# Fitting a nanobody to a HEPN domain

How does a binder grip a surface where charged side chains sit among greasy ones? It has to cover the nonpolar patches without stripping water from charges that it cannot pair. That is the problem at this largely helical site on a bacterial HEPN domain-containing protein.

Target: MENMDDNVDRRLREAGENLKEAELLRHEKISNLATLTKLYHAMIYSLFALLGIKEIGNLTHADLIERFEREFVNNGIFKREYLDAMRFAYNFTHECDCAMMKEPEDRDIDYLFPVSADFVRFAGNYLEGHTM

Starting nanobody: QVQLVETGGGLVQPGGSLRLSCTASGFRIYYSFMYWVRQAPGKGLEWLSEISAFLGTTSYADSVKGRFTISRDNAKNTLYLQMNSLQPDDTAVYFCAKEGVNAYRGESTMGYWGQGTQVTVSS

Co-folded model of the target and the binder:
Amino acid sequence: MENMDDNVDRRLREAGENLKEAELLRHEKISNLATLTKLYHAMIYSLFALLGIKEIGNLTHADLIERFEREFVNNGIFKREYLDAMRFAYNFTHECDCAMMKEPEDRDIDYLFPVSADFVRFAGNYLEGHTM
Amino acid sequence: QVQLVETGGGLVQPGGSLRLSCTASGFRIYYSFMYWVRQAPGKGLEWLSEISAFLGTTSYADSVKGRFTISRDNAKNTLYLQMNSLQPDDTAVYFCAKEGVNAYRGESTMGYWGQGTQVTVSS
């Protein structure tokens, strides 16, 4: 139980909680946007863990995604499909600066859910193997 | 160090029930896929069940579906296998297993194993 840094453990737990909330929202058919947002946050909390971000600071989600690409995807550690999923979800949650937000379709959730769950799992695998 | 210790095996009559426990140390079972596997006398390893990391989604081999239930207690870091309607051909050594730390690279899915617990179903 003591192999993982307290911040890493907290971030992975937050990621898991967001996955669980996304599952409930999807099952109840309450809102695709809410479901997608929870999946997105699950990936972002996993990024905080991977990148060792303890404090919120001045970093944006775009900064985190760019660092993930540079440090993990470009180096062949994680597959590009995770980066694509993060960007896909980011666009739904951040691109709508207008008065109207685009509602994700069921197929968008069907795509994003398994990739997000796998990313949280594999972030945990990576961190366990690298003793953070 | 990752360690897995199975307990709860024993002798039971046909139709009986047992609950196996697997106490884990060196990692959090919540973060990992966990498995139950058995090996009957003179046979190879048989995958029985798994529980997914985080969400806790379960799946079962056809041979045990409806009779066996995998579960976990994250606070106690313990995995369980509830076995009902046991038959003589369920006699085996039962192992819990953990996915390996290189799963993110697409490598082997079962990297760590316990020493096993014997279950014997006999009249």
């Amino acid at each position: 139980m003591e192999n993982m840094d307290d911040n890493v453990d907290r971030r992975l737990r937050e990621a898991g909680e967001n996955l669980k909330e996304a599952e409930l929202l999807r099952h109840e058919k309450i809102s695709n946007l809410a479901t997608l947002t929870k999946l997105y946050h699950a990936m972002i909390y996993s990024l905080f863990a991977l990148l060792g971000i303890k404090e919120i600071g001045n970093l944006t989600h775009a900064d985190l995604i760019e660092r993930f690409e540079r440090e993990f995807v470009n180096n062949g550690i994680f597959k590009r499909e995770y980066l694509d999923a993060m960007r896909f979800a980011y666009n739904f949650t951040h691109e709508c600066d207008c008065a109207m937000m685009k509602e994700p379709e069921d197929r968008d959730i069907d795509y994003l859910f398994p990739v997000s769950a796998d990313f949280v799992r594999f972030a945990g695998n990576y961190l366990e193997g690298h003793t953070m | 160090q990752v360690q897995l210790v199975e307990t709860g095996g024993g002798l039971v009559q046909p139709g009986g029930s047992l609950r196996l426990s697997c106490t884990a140390s060196g990692f959090r079972i919540y973060y990992s896929f966990m498995y139950w596997v058995r090996q009957a006398p003179g046979k190879g390893l048989e995958w029985l069940s798994e529980i997914s990391a985080f969400l806790g989604t379960t799946s079962y081999a056809d041979s045990v579906k409806g009779r066996f239930t995998i579960s976990r207690d994250n606070a106690k870091n313990t995995l369980y296998l509830q076995m009902n309607s046991l038959q003589p051909d369920d006699t085996a050594v039962y192992f819990c297993a953990k996915e390996g730390v290189n799963a993110y690279r697409g490598e082997s899915t079962m990297g760590y194993w316990g020493q096993g617990t014997q279950v014997t179903v006999s009249s």

Every structure and binding outcome here is a computational prediction, and none comes from an assay. Numbering runs sequentially along each chain, without an antibody scheme.

Swaps are always in the nanobody, mostly in its binding loops, CDR1 to CDR3. A script applies them to the current lead, initially the starting design, and they are kept only if predicted binding improves.

## The loops around target Asp9 and Arg121

Problem: What should we expect from tryptophan in place of Tyr30, serine in place of Thr57, threonine in place of Glu99 and leucine in place of Tyr104?

Solution: Predicted binding is greatly impaired, with no reliable pose. Glu99's salt bridge to target Arg121 is removed, as is the Tyr104 ring that lies against target Phe122, Tyr126 and His130. Either loss could matter.

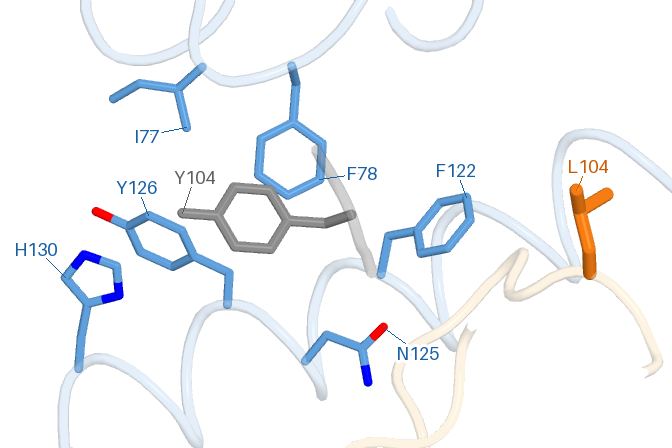
Leucine (orange) in place of Tyr104 (gray), with target Phe122, Tyr126 and His130 (blue). Each close-up shows one of several predicted models, with close polar atoms joined by dashes; the description keeps to bonds found in a majority of the models.

Problem: Does binding improve or worsen with arginine in place of Tyr31, tyrosine in place of both Leu55 and Lys98, and histidine in place of Thr57?

Solution: It worsens sharply in the model, which cannot place the binder. In the current lead, Tyr31 hydrogen-bonds to target Asp9 and Lys98 pairs with target Glu128. Arginine may also be repelled by target Arg13.

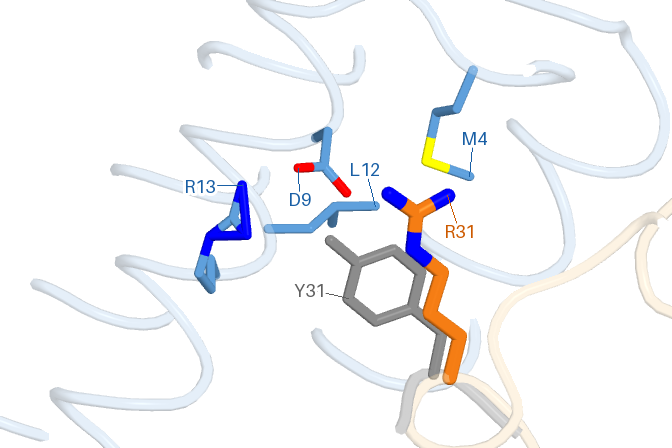
Arginine in place of Tyr31, with target Asp9, Leu12 and Arg13.

Problem: How do glutamine in place of Arg28 and arginine in place of Phe54 change binding?

Solution: They severely erode predicted binding, leaving the pose uncertain. Glutamine cannot keep Arg28's salt bridge to target Asp9. Phe54 rests on target Gly16, Val120 and Arg121, where another positive charge is plausibly unwelcome.

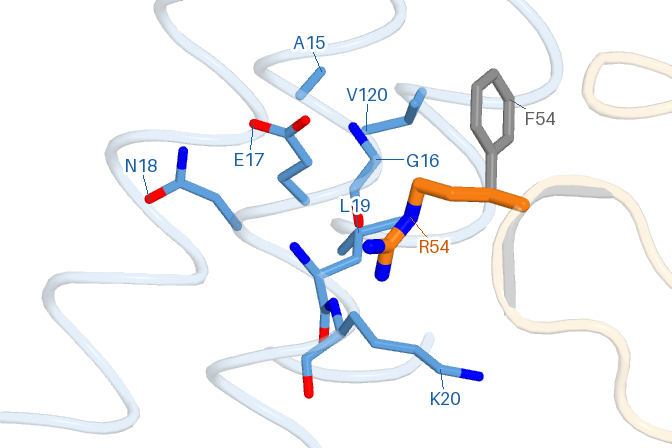
Arginine in place of Phe54, with target Gly16, Leu19 and Val120.

Problem: Is binding better with tyrosine in place of both Phe54 and Lys98?

Solution: No, computed binding declines steeply, without a dependable pose. Lys98's charge pairing with target Glu128 goes, and the new hydroxyl at position 54 may be costly to bury.

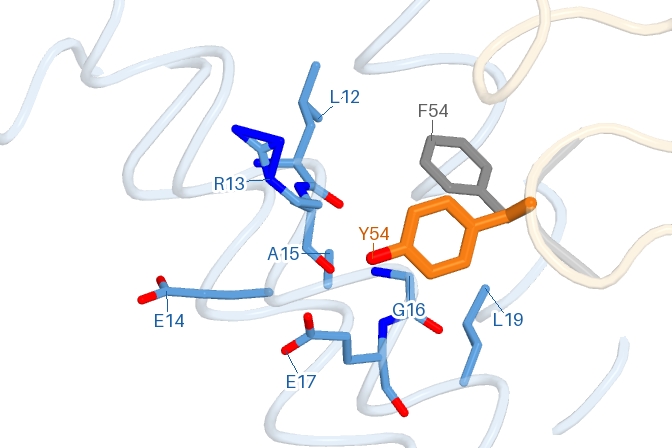
Tyrosine in place of Phe54, with target Leu12, Gly16 and Leu19.

Problem: What happens to affinity with aspartate in place of Gly26, leucine in place of Phe27, methionine in place of Phe54 and arginine in place of Leu55?

Solution: Predicted affinity falls, and the pose is unresolved. Gly26 and Phe27 only graze the target, so suspicion falls on CDR2, where Leu55 lies against target Leu19, Lys20 and Glu23.

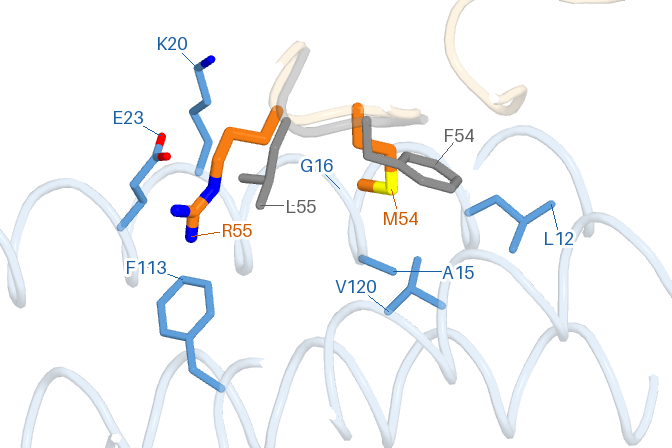
Methionine in place of Phe54 and arginine in place of Leu55, with target Gly16, Lys20 and Glu23.

Problem: What is the outlook for histidine in place of Arg28, glutamine in place of Tyr30, phenylalanine in place of Tyr31 and aspartate in place of Phe33?

Solution: Binding is expected to be impaired, and no convincing complex forms. Both Arg28's charge and Tyr31's hydroxyl suit target Asp9, which may now lack partners.

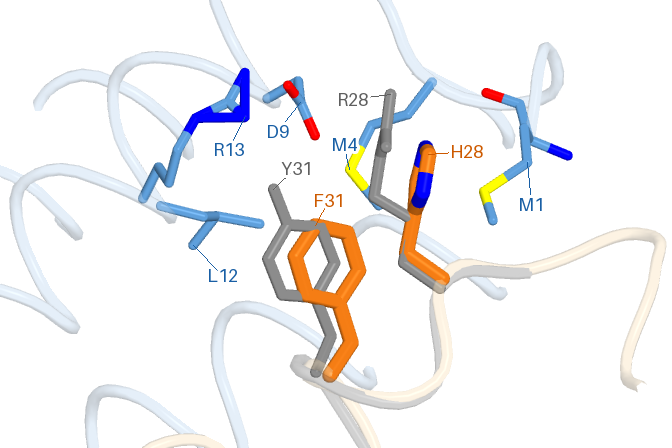
Phenylalanine in place of Tyr31 and histidine in place of Arg28, with target Asp9 and Arg13.

Problem: Do histidine in place of Arg28 and valine in place of Leu55 help or hurt?

Solution: They greatly worsen modelled binding, with no settled pose. Mostly neutral histidine is probably a poor partner for target Asp9, and valine has less reach toward target Leu19.

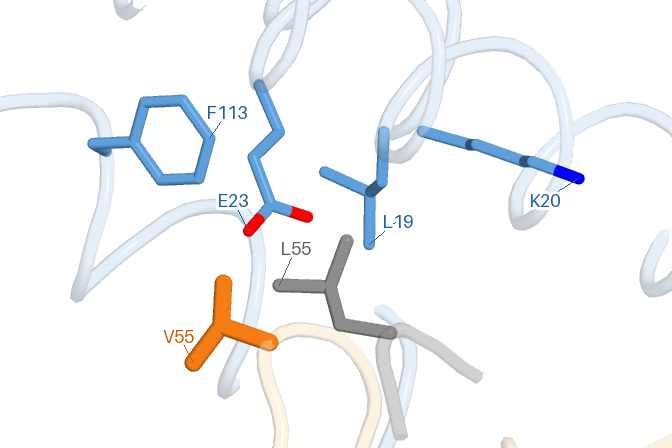
Valine in place of Leu55, with target Leu19, Lys20 and Glu23.

## CDR3 and its neighbouring loops

Problem: How do asparagine in place of Phe33 and phenylalanine in place of Tyr104 change binding?

Solution: They boost predicted binding greatly, and this variant becomes the current lead. Asn33 keeps the contact with target Arg121, but the pose shifts. Residue 104 leaves target Phe122, Tyr126 and His130 for the loop at Gly76 and Ile77, forming a backbone-to-backbone hydrogen bond with the latter.

Binder Lys98 trades its salt bridge for a hydrogen bond to target Asn125. The new seating may explain the gain, though neither swap is tested alone.

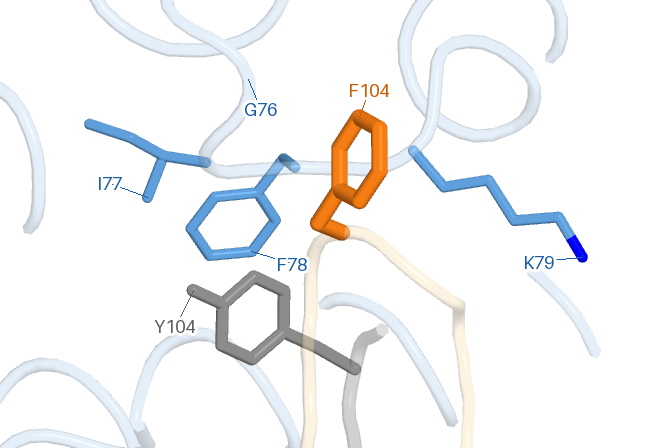
Phenylalanine in place of Tyr104, with target Gly76 to Lys79.

Problem: Is binding better with glutamine in place of Leu55 and lysine in place of Ser108?

Solution: No, expected binding declines sharply, and the placement is unreliable. Glutamine brings a polar amide to target Leu19 and Phe113, while lysine may repel target Arg121, which Ser108 only brushes.

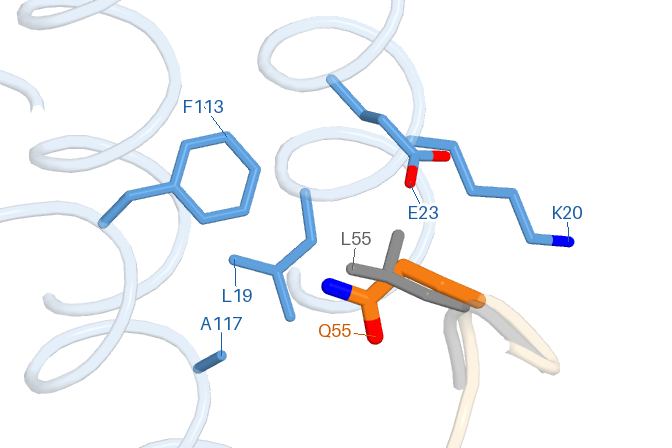
Glutamine in place of Leu55, with target Leu19 and Phe113.

Problem: What happens to affinity with phenylalanine in place of Tyr31, alanine in place of Val101, valine in place of Phe104 and lysine in place of Ser108?

Solution: Computed affinity drops steeply, and the binder shifts. Phe31 still touches target Met4 and Leu12 but loses the hydrogen bonds to Asp9. Ala101 hardly reaches target Phe122, and the backbone bonds to target Ile77 and Lys79 vanish. A new salt bridge from binder Arg105 to target Glu81 apparently cannot compensate.

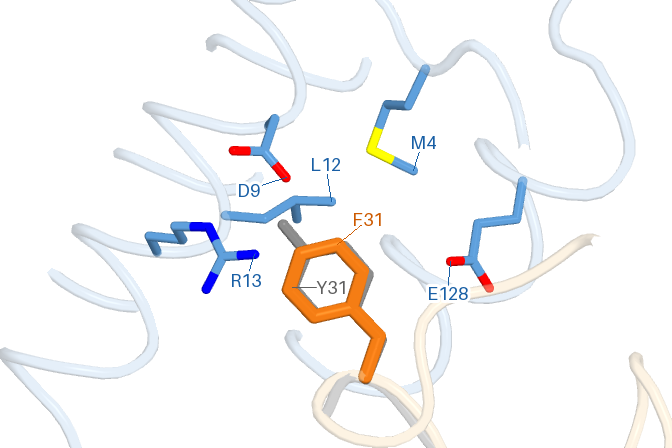
Phenylalanine in place of Tyr31, with target Met4, Asp9 and Leu12.

Problem: What should we expect from glutamate in place of Tyr30 and glycine in place of Phe104?

Solution: Predicted binding is badly impaired, with no trustworthy pose. Glycine gives up the ring against target Gly76 and Ile77, while Tyr30 only skims target Gly16 and Lys20. These contacts do not settle the cause.

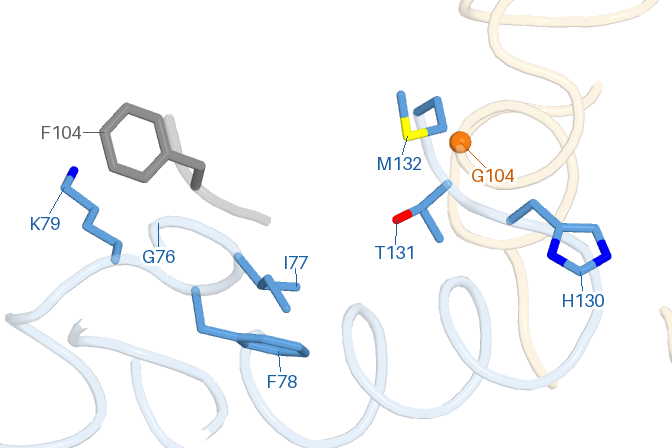
Glycine in place of Phe104, with target Gly76 to Lys79.

Problem: Does binding improve or worsen with glutamate in place of Ser52, arginine in place of Gly100, glycine in place of Phe104 and threonine in place of Glu107?

Solution: It improves greatly in the model, and all four swaps join the current lead. Gly104 keeps the backbone bond to target Ile77, so the ring is dispensable here, which casts suspicion on Glu30 in the previous variant. Glu52 and Arg100 make no lasting target contact, and Thr107 only grazes target Phe122, so the contacts leave the gain unexplained.

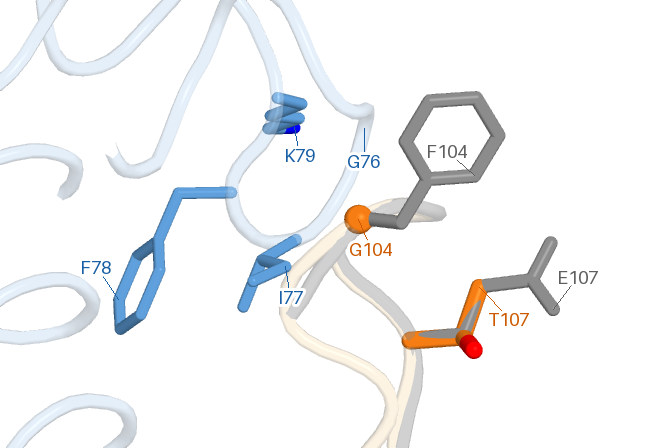
Glycine in place of Phe104 and threonine in place of Glu107, with target Gly76 to Lys79.

## Around target Phe122 and Asn125

Problem: How does binding change with lysine in place of Gly26, tryptophan in place of Arg28, tyrosine in place of Glu99 and threonine in place of Val101?

Solution: Predicted binding erodes severely, and no clear pose emerges. The aromatic replacements cannot form the salt bridges to target Asp9 and Arg121, a plausible cause. Threonine also adds polarity beside target Phe122.

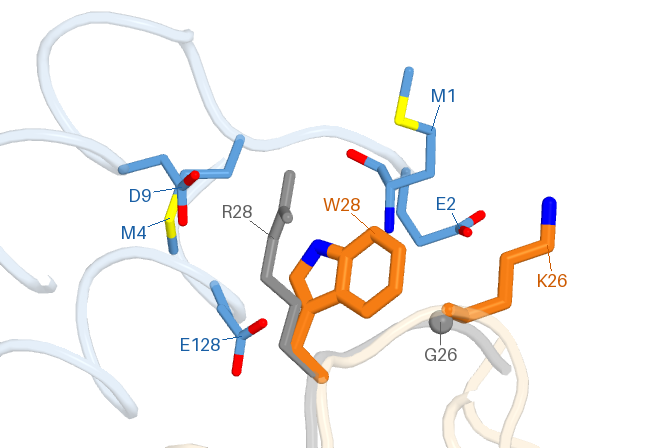
Tryptophan in place of Arg28 and lysine in place of Gly26, with target Asp9 and Glu128.

Problem: Is binding better with phenylalanine in place of Tyr31, glutamate in place of Ala53, leucine in place of Val101 and tyrosine in place of Gly104?

Solution: No, modelled binding declines greatly, leaving the pose in doubt. Tyr31's hydroxyl is gone again, and larger side chains may crowd target Arg121 and Phe122, where Ala53 and Val101 sit.

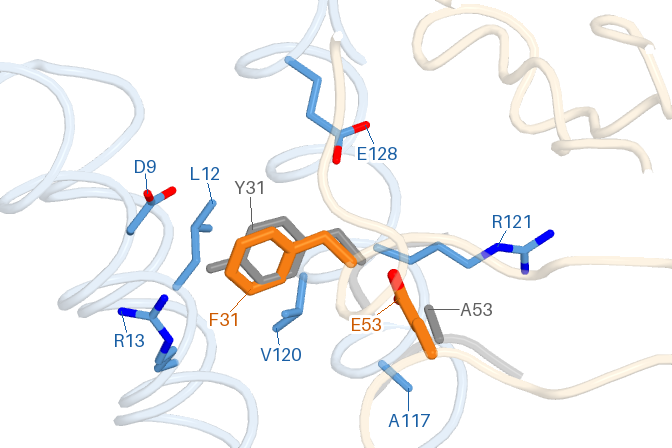
Phenylalanine in place of Tyr31 and glutamate in place of Ala53, with target Asp9 and Arg121.

Problem: What do tyrosine in place of Ser32 and glutamine in place of Gly106 do to affinity?

Solution: They lower predicted affinity sharply, although both positions gain contacts. Tyr32 hydrogen-bonds to target Glu128, and Gln106 to the backbone of target Ile77 and Lys79. Elsewhere, binder Tyr30, Tyr31 and Lys98 lose their respective hydrogen bonds to target Lys20, the Asp9 backbone and Asn125, which may outweigh the additions.

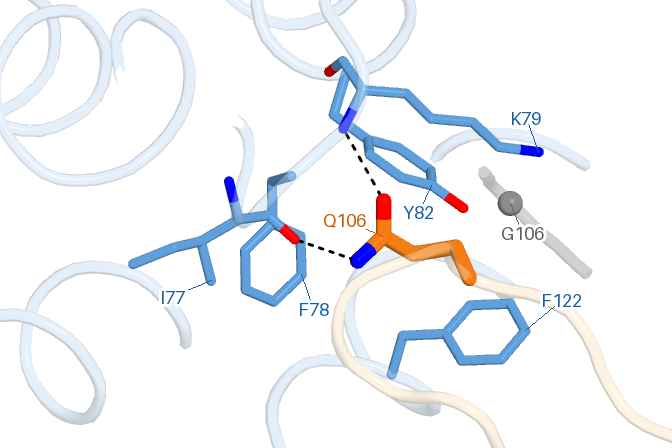
Glutamine in place of Gly106, with target Ile77, Lys79 and Phe122.

## CDR2 and the patch around target Leu19

Problem: What is the outlook for lysine in place of Arg28, tryptophan in place of Leu55, tyrosine in place of Gly106 and glutamine in place of Thr107?

Solution: Binding is expected to be far weaker, and the model finds no firm placement. Tryptophan may overfill Leu55's spot against target Leu19, and tyrosine adds bulk where Gly106 only skims the target.

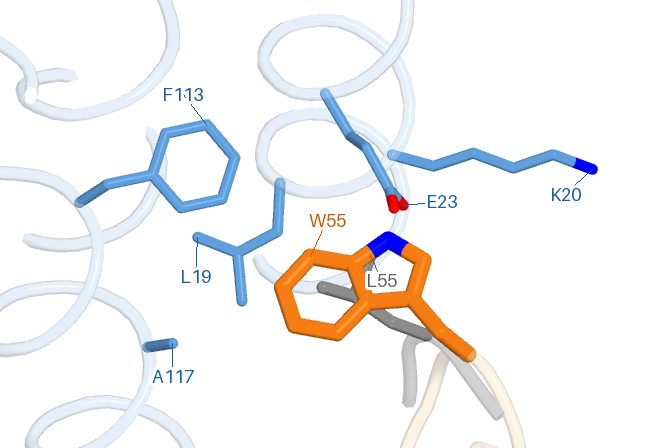
Tryptophan in place of Leu55, with target Leu19, Glu23 and Phe113.

Problem: Do aspartate in place of Phe54 and tyrosine in place of Gly104 help or hurt?

Solution: They greatly worsen computed binding. Tyr104 keeps the backbone bond to target Ile77, but residue 54 trades target Gly16, Val120 and Arg121 for Leu19. Binder Tyr30 also loses its bond to target Lys20. Placing a carboxylate on this nonpolar patch is probably costly.

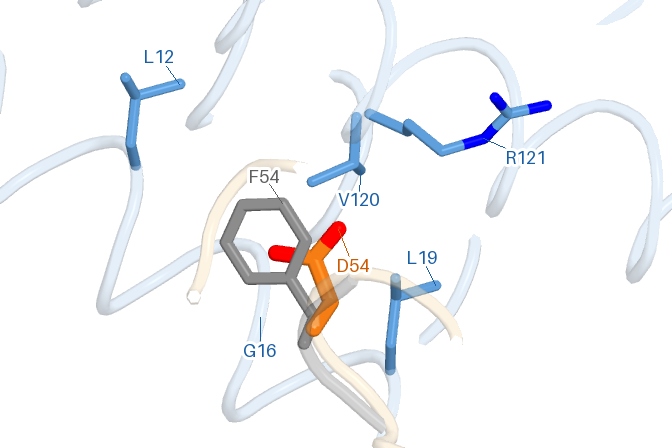
Aspartate in place of Phe54, with target Gly16, Leu19 and Val120.

Problem: How do asparagine in place of Phe54 and isoleucine in place of Leu55 change binding?

Solution: They leave predicted binding about as is, so the current lead stays. Asn54 rests on target Gly16 and Leu19, while Ile55 keeps leucine's contacts and adds target Phe113. A neutral amide may suit this patch better than a charge, or isoleucine may offset the lost ring.

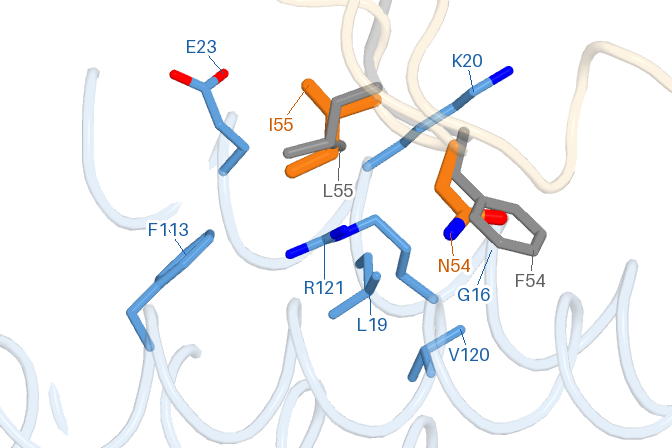
Asparagine in place of Phe54 and isoleucine in place of Leu55, with target Gly16, Leu19 and Phe113.

## What this target wants

The best design carries Asn33, Glu52, Arg100, Gly104 and Thr107. It has a confidently modelled interface and is predicted to bind far better than the start.

Best design: QVQLVETGGGLVQPGGSLRLSCTASGFRIYYSNMYWVRQAPGKGLEWLSEIEAFLGTTSYADSVKGRFTISRDNAKNTLYLQMNSLQPDDTAVYFCAKERVNAGRGTSTMGYWGQGTQVTVSS

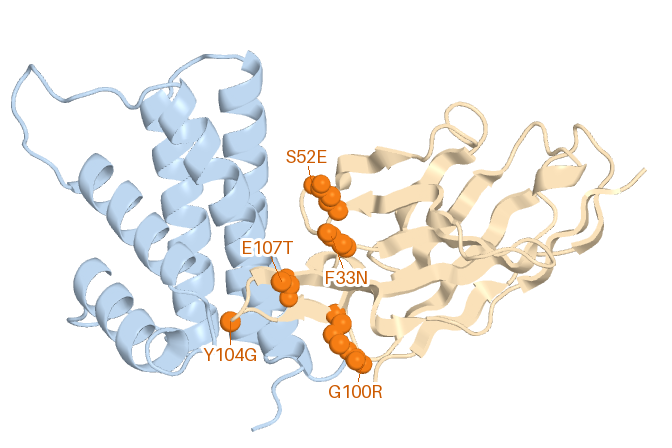
The whole complex, with the target pale blue, the binder pale orange and side chains changed from the start as orange spheres.

Because every variant combines swaps, preferences at single positions are inferences. The predictions favor matched polar partners: Arg28's positive charge and Tyr31's hydroxyl for target Asp9, Glu99's negative charge for target Arg121, and hydrogen bonds from Tyr30 and Lys98 to target Lys20 and Asn125.

On the nonpolar patches, they favor leucine or isoleucine at binder position 55 and compact Val101 against target Phe122. Position 54 suits phenylalanine, though asparagine is tolerated alongside Ile55. Binder Ala103 and Gly104 hold target Lys79 and Ile77 backbone to backbone, which needs no large side chain.

The predictions argue against charges at binder positions 54 and 55, removing the partners of target Asp9 and Arg121, and added bulk that makes new contacts at the expense of existing hydrogen bonds.